Client: The target is a HEAT repeat protein from Actinomycetota, possibly one domain of it: MPDDIENLVRRLVGGDSTVAPELLDLAKTDNSPILLVAAALVAGAPGDLLTRATASAATTRDRQLVAIATAHLDGDEDRLDGFVRDHLAEHPDNVLVAWIAAQHIDPQR

The starting binder is an antibody Fv: VH: QVQLVQSGAEVKKPGASVKVSCKASGYRYIHPFMNWVRQAPGQGLEWMGNINEFVGKTNYNEKFKNRVTMTRDTSTSTVYMELSSLRSEDTAVYYCAREEPQRKHYWGQGTLVTVSS VL: DIVMTQSPDSLAVSLGERATINCKSSQSAFVESSQKNYVTWYQQKPGQPPKLLIYWASTRYSGVPDRFSGSGSGTDFTLTISSLQAEDVAVYYCQNLRYPPLTFGGGTKVEIK

The two are predicted to dock like this:
């Protein structure tokens, strides 16, 4: 069994840069929306990953993940802020969403 | 106001390496991607690759992947592009760039690298 | 890899006339989740970095004059300058932002006839 997708995501948000190739490799065949979103974020472009994530998103949680990733990659901070707030109201422990939100804070300020 | 300030021009011999820096200032938050683009004299724009500043993941244009290394130093808000085994055709202006279509579009001022005997 | 093919390589247009630049992507630039085409147009004058004109294929960047417009979807994109001005003499580039490598078109030099 490959590393749990949730474990890979936790390693990513924890600053383990070595997980990015593993995410991208697993995303070649696995259609889990959280995996596909995480892979798109490290690839820096939506590619086929967000298309596949959109197609496989069956729950409100998954559709929100795709919307958040899309707004983040688009640089649409106003929509992103709203999407993150709505998502964390129902899923307050979603570490990937929290990680995306944290990227909007200047660490030197 | 965001500024991208690059290191100064360099003159190198064939076979050497060059390391160009790009320092970001005025950011209200860390943006995850910095792109490197070069332009040889009289030629078009060529995307070399980018680096995710948050996790350090690099994406290289296959043309350069064996000679280019991109790194970052988050404590100084600086990214680096190193190109090794330089050839005369590597003479170009090298740009760092962040592209945020709904936000300000940021390009560094460019760094001329001249490779000559 | 995506190939962005621009045409023509150069274009001479009289002041006040329409200039049309085409860009064809070897793969679709349309992204369903955003409902946008990830193609960007730049203007570059000698000795300067490129300057953003159009993003998402058709949205003008802040401060870009109304005479610049972008259109197209999927694989075929067009930059139009409706009434060419002297300050529009430049090289124009399209770029793919959907798939790494984030390739540019070969450029189109626009000159006054």
């Amino acid at each position: 069994m490959p590393d749990d997708i949730e474990n890979l995501v936790r390693r990513l948000v924890g600053g383990d840069s070595t997980v990015a190739p593993e995410l991208l490799d697993l995303a070649k065949t696995d259609n889990s929306p959280i995996l596909l979103v995480a892979a798109a974020l490290v690839a820096g472009a939506p590619g086929d990953l967000l298309t596949r994530a959109t197609a496989s998103a069956a729950t409100t949680r998954d559709r929100q993940l795709v919307a958040i990733a899309t707004a983040h990659l688009d640089g649409d901070e106003d929509r992103l802020d709203g999407f993150v707030r709505d998502h964390l109201a129902e899923h307050p422990d979603n570490v990937l969403v929290a990680w995306i939100a944290a990227q909007h804070i200047d660490p030197q300020r | 106001q965001v500024q991208l300030v690059q290191s100064g021009a360099e003159v190198k011999k064939p076979g050497a390496s060059v390391k160009v820096s790009c320092k970001a200032s005025g950011y209200r938050y860390i943006h995850p991607f910095m792109n490197w683009v070069r332009q040889a004299p009289g030629q078009g724009l060529e995307w070399m690759g980018n680096i995710n500043e948050f996790v350090g993941k690099t994406n290289y244009n296959e043309k350069f992947k064996n000679r280019v290394t991109m790194t970052r130093d988050t404590s100084t808000s600086t990214v680096y592009m190193e190109l090794s085994s330089l050839r005369s055709e590597d003479t170009a202006v090298y740009y760092c760039a962040r592209e945020e279509p709904q936000r300000k579009h940021y390009w560094g001022q460019g760094t001329l690298v001249t490779v000559s005997s | 890899d995506i190939v962005m093919t621009q045409s023509p390589d150069s274009l001479a247009v009289s002041l006040g006339e329409r200039a049309t630049i085409n860009c064809k992507s070897s793969q679709s630039a349309f992204v369903e989740s955003s409902q946008k085409n990830y193609v960007t147009w730049y203007q570059q004058k000698p000795g300067q970095p490129p300057k953003l004109l159009i993003y998402w294929a058709s949205t003008r960047y802040s401060g870009v004059p109304d005479r610049f417009s972008g259109s197209g979807s999927g694989t075929d994109f067009t930059l139009t300058i409706s009434s060419l001005q002297a300050e529009d003499v430049a090289v124009y580039y399209c770029q793919n932002l959907r798939y790494p490598p984030l390739t540019f078109g070969g450029g189109t030099k626009v000159e006054i006839k």

Where do they meet?

Consultant: The heavy chain lies against target L12, L41 to G44, H72, E77 and W99 to I105. The light chain covers target A45 to T51, T70 and D74. Numbering is sequential along each chain, and residues not marked heavy or light are the target's. Structures and outcomes alike are computed predictions, with nothing measured in a lab.

Client: What does heavy R28->T + light Y38->F do, in CDR-H1 and CDR-L1?

Consultant: It is a plain predicted loss. Heavy R28 sits near the like-charged R109, while light Y38 hydrogen-bonds to D74, which phenylalanine cannot do. The mutant has no reliable pose, so neither mutation can be singled out.

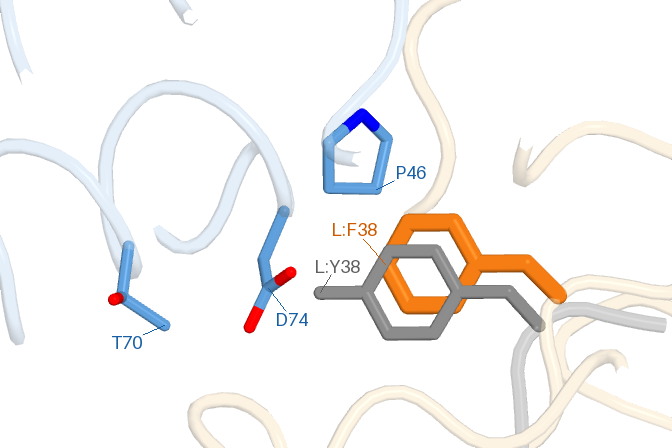
Light Y38->F beside target P46, T70 and D74, with the old side chain gray, the new one orange and target residues blue. The close-ups each come from a single predicted structure, whose polar contacts are dashed; the description keeps to bonds found in a majority of the models.

Client: And heavy Y29->R + heavy F54->N, in CDR-H1 and CDR-H2?

Consultant: This step is predicted to be advantageous and becomes the running best. Heavy 29 gives up its hydrogen bond to E77 and only grazes the target. Heavy 54 trades packing on W99 and Q103 for a hydrogen bond to Q103. Heavy I30 now meets H104, and heavy H31 bonds to the H72 backbone, so a reseated loop may explain the gain.

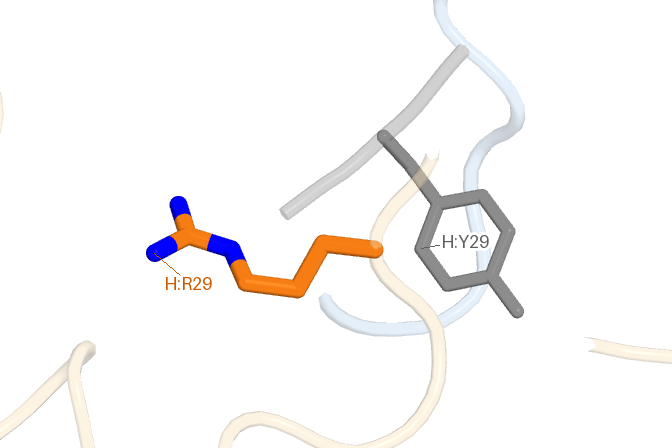
Heavy Y29->R, with the old binder laid onto the new pose and no target residue near enough to draw.

Client: What about heavy H31->N + light S33->I, in CDR-H1 and CDR-L1?

Consultant: The pair is much less likely to bind, by the model. Heavy 31 loses its hold on H72 and L73. Isoleucine at light 33 still touches T70 but lacks serine's hydrogen-bonding hydroxyl. Either loss could contribute.

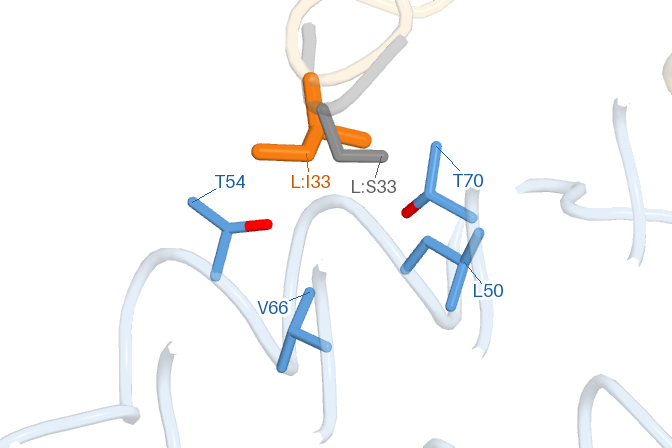
Light S33->I among target L50, T54, V66 and T70.

Client: Heavy H31->N + light Y99->E, the latter in CDR-L3?

Consultant: That gives a large predicted loss. Heavy 31 again loses its H72 bond. Light Y99 rests on G47 and hydrogen-bonds to D48, whereas glutamate brings a negative charge beside that aspartate, probably repelling it.

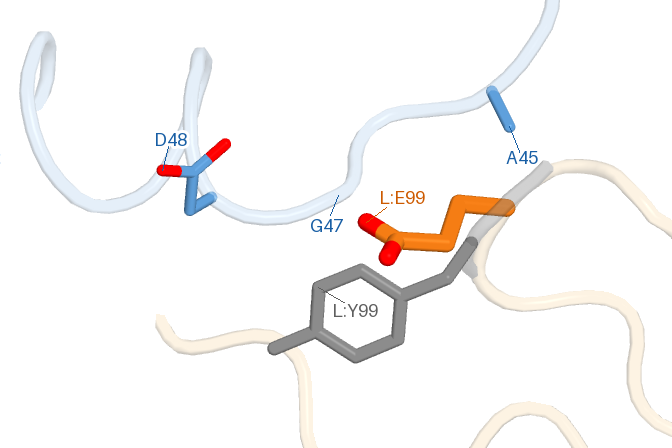
Light Y99->E near target A45, G47 and D48.

Client: How does light S33->V fare alone?

Consultant: It is predicted to be plainly damaging. Valine nestles against L50, T54 and T70 but cannot hydrogen-bond to T70, and light R98 loses its bond to T51. Extra packing apparently does not replace the polar contact.

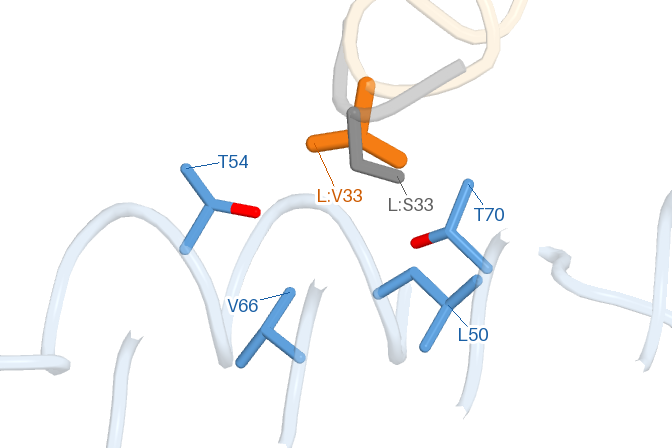
Light S33->V with target L50, T54, V66 and T70.

Client: And heavy V55->H, in CDR-H2?

Consultant: It is predicted to be tolerated, leaving the running best unchanged. Valine skims L12, S17 and W99, and histidine skims L12, S17 and V42. Neither sits snugly, and heavy N54 loses its Q103 bond without evident cost.

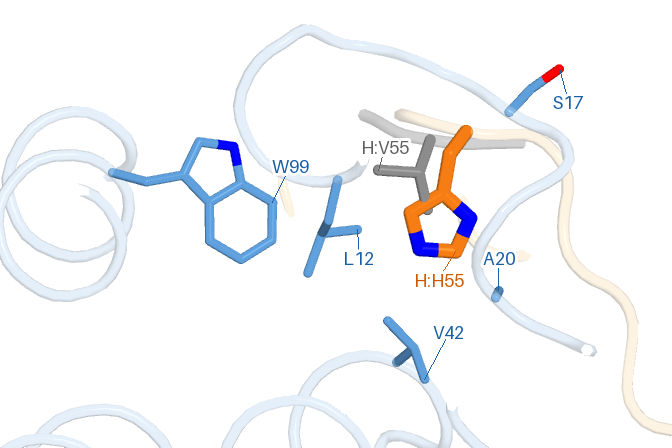
Heavy V55->H near target L12, S17, A20, V42 and W99.

Client: What happens with light S33->D?

Consultant: The predicted loss is large. Aspartate hydrogen-bonds to T54 instead of T70, and light R98 again lets go of T51. Polarity alone seems insufficient, and a charge may be costly beside the hydrophobic L50 and V66.

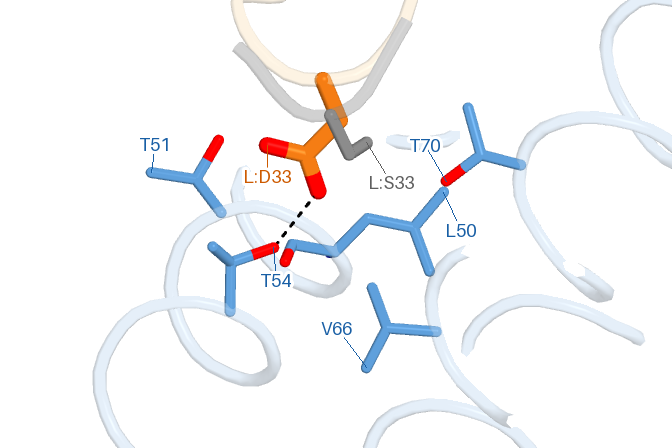
Light S33->D among target L50, T51, T54, V66 and T70.

Client: Heavy K57->H, in CDR-H2?

Consultant: This is a predicted gain and the new running best. Both side chains lie against A20 and V42, while heavy V55 now settles on W99. A compact, mostly neutral ring may suit this nonpolar patch better than lysine, though the contacts say little.

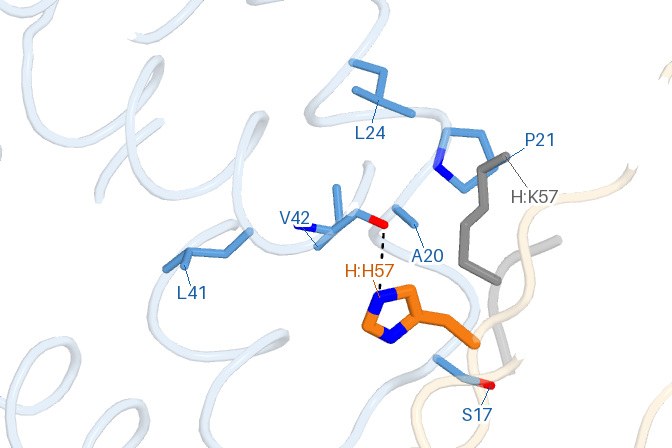
Heavy K57->H by target S17, A20, P21, L24, L41 and V42.

Client: What of heavy P32->L + heavy F33->R + heavy N59->F + light L97->V, across CDR-H1, CDR-H2 and CDR-L3?

Consultant: The step is predicted to be severely damaging. Heavy R33 gains a bond to the V42 backbone, heavy 59 stays on A43, and heavy 32 and light 97 remain marginal. However, light R98 and light Y99 lose their bonds to T51 and D48. Bulkier heavy-chain residues may unsettle the light chain.

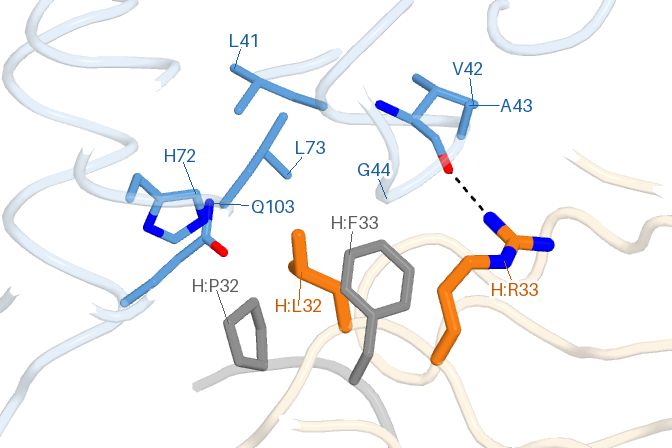
Heavy F33->R + heavy P32->L near target L41 to G44, H72, L73 and Q103.

Client: And heavy R29->K + heavy I30->D + heavy V55->N + light S33->D?

Consultant: By the model, it is far less likely to bind, and no dependable pose emerges. In the running best, heavy R29 forms salt bridges with E77 and D81, heavy I30 brushes H104, and heavy V55 rests on W99. Light S33->D is damaging by itself, so the others cannot be judged.

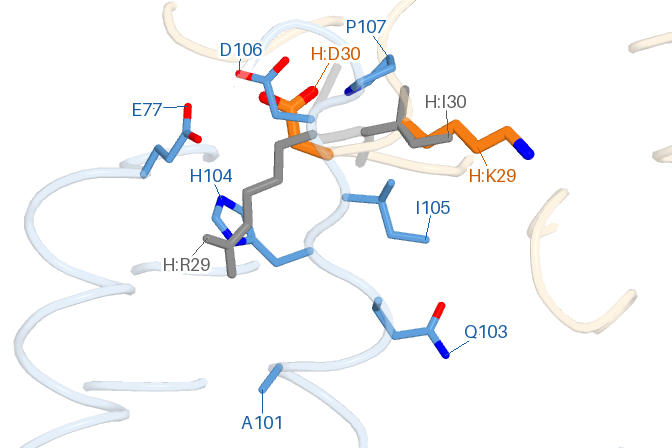
Heavy I30->D + heavy R29->K near target E77, A101 and Q103 to P107.

Client: Heavy I30->P + heavy H57->F + light Y38->F + light Y99->Q?

Consultant: The prediction is essentially unchanged, and the running best stays. Heavy P30 makes no lasting contact, heavy F57 adds L12, and the uncharged light Q99 bonds to the D48 backbone. Light 38 loses its D74 bond, but light S34 forms one, perhaps compensating.

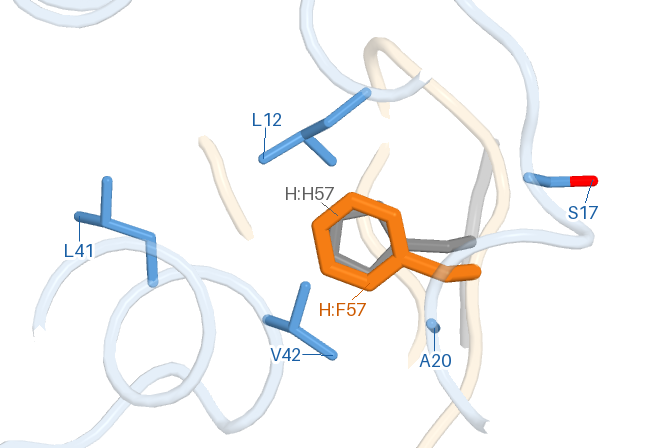
Heavy H57->F among target L12, S17, A20, L41 and V42.

Client: How about heavy V55->F + heavy P101->G + heavy Q102->R + light Q35->E, spanning CDR-H2, CDR-H3 and CDR-L1?

Consultant: A predicted gain makes this the running best. Heavy 55 extends from W99 to L12 and V42, a hydrophobic cluster suited to phenylalanine, and heavy N52 gains bonds to the L41 and V42 backbones. Heavy G101 and heavy R102 only brush the D74 region, with heavy 102 leaving D76. Light 35 makes no steady contact either way. The aromatic packing is a plausible cause, but it is not isolated.

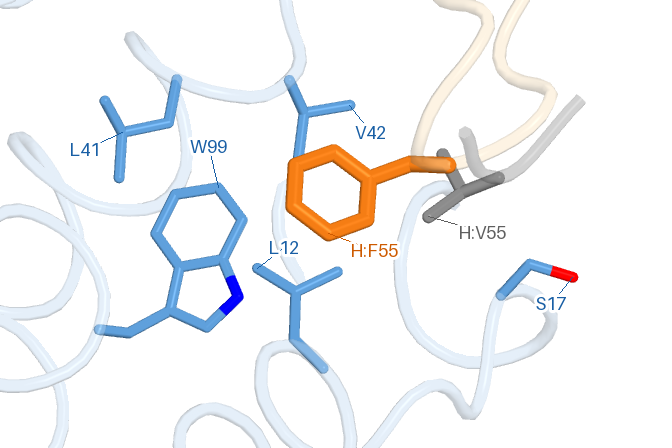
Heavy V55->F with target L12, S17, L41, V42 and W99, the old binder laid onto the new pose.

Client: Heavy I30->P + heavy H31->N?

Consultant: They are predicted to be tolerated, but are not carried forward. Proline rests on Q103 and H104. Asparagine keeps touching H72 without the hydrogen bond, while heavy R102 gains a salt bridge to D74. Histidine at heavy 31 thus looks dispensable in this setting.

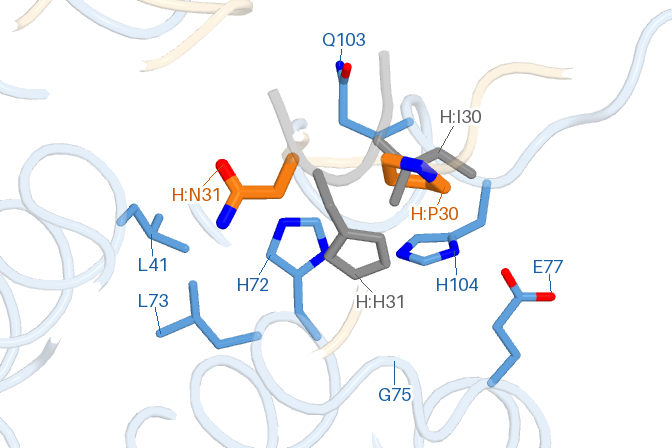
Heavy I30->P + heavy H31->N near target L41, H72, L73, E77, Q103 and H104.

Client: And heavy N59->T + light S33->N?

Consultant: The predicted effect is neutral, so the running best stands. Heavy 59 is marginal either way. Light N33 keeps the T70 hydrogen bond, unlike isoleucine, valine or aspartate. Light R98 loses T51 here too, which suggests the T70 bond matters more.

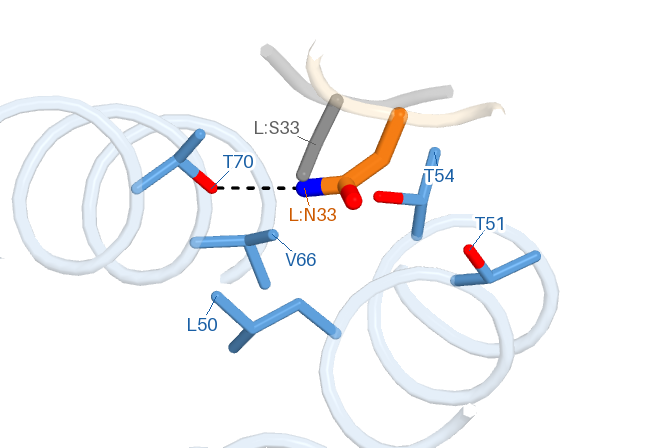
Light S33->N beside target L50, T51, T54, V66 and T70.

Client: What does heavy I30->G + heavy F33->I do?

Consultant: It is more likely to bind, by the model, and becomes the running best. Heavy 30 exchanges packing on H104 for a backbone-to-backbone bond with Q103, and heavy R29 bonds to the H104 backbone. Heavy 33 loosens its contact with V42 to G44. Smaller side chains may let the loop approach more closely, though the two mutations cannot be separated.

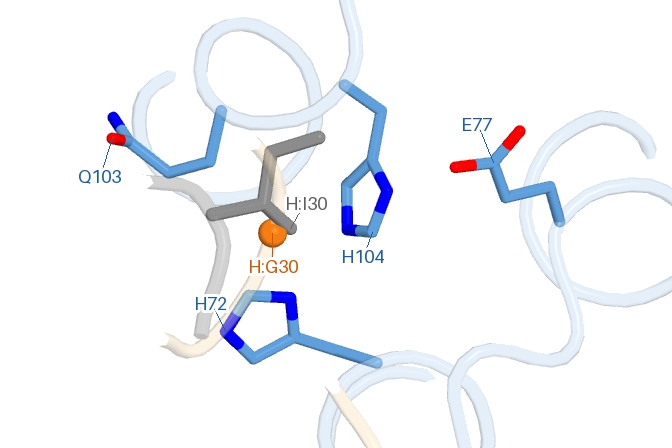
Heavy I30->G near target H72, E77, Q103 and H104.

Client: Which design is best overall?

Consultant: That one, a large predicted gain over the start, with a confidently modelled interface. It carries heavy Y29->R + I30->G + F33->I + F54->N + V55->F + K57->H + P101->G + Q102->R, with light Q35->E.

Its sequence is: VH: QVQLVQSGAEVKKPGASVKVSCKASGYRRGHPIMNWVRQAPGQGLEWMGNINENFGHTNYNEKFKNRVTMTRDTSTSTVYMELSSLRSEDTAVYYCAREEGRRKHYWGQGTLVTVSS VL: DIVMTQSPDSLAVSLGERATINCKSSQSAFVESSEKNYVTWYQQKPGQPPKLLIYWASTRYSGVPDRFSGSGSGTDFTLTISSLQAEDVAVYYCQNLRYPPLTFGGGTKVEIK

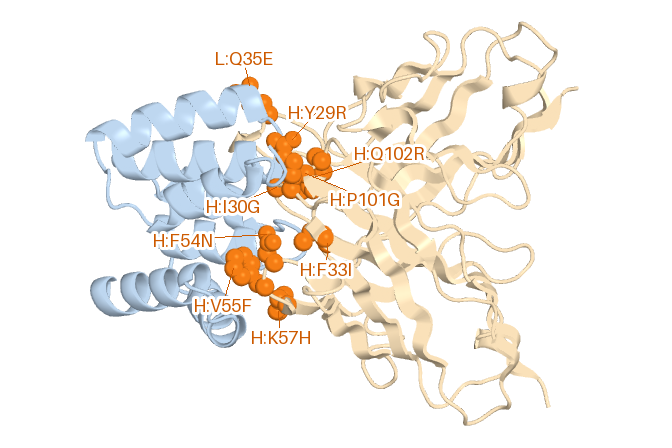
The final complex, target pale blue and binder pale orange, with side chains that differ from the start as orange spheres.

Client: So what does this target want?

Consultant: The predictions favor hydrophobic packing on L12, L41, V42 and W99, supplied by phenylalanine at heavy 55, with histidine rather than lysine at heavy 57. The acidic E77, D76 and D48 pair with arginines at heavy 29, heavy 103 and light 98. The best model also uses backbone bonds, from heavy G30 to Q103, heavy N52 to L41 and V42, and heavy R102 to L73 and D74.

Light 33 does best as a small, neutral hydrogen-bond partner for T70, and D74 takes hydroxyls from light S34 and light Y38. The predictions argue against hydrophobic or acidic residues at light 33 and, less certainly because other mutations come with them, against an acid at light 99 or added bulk at heavy 32, 33 and 59.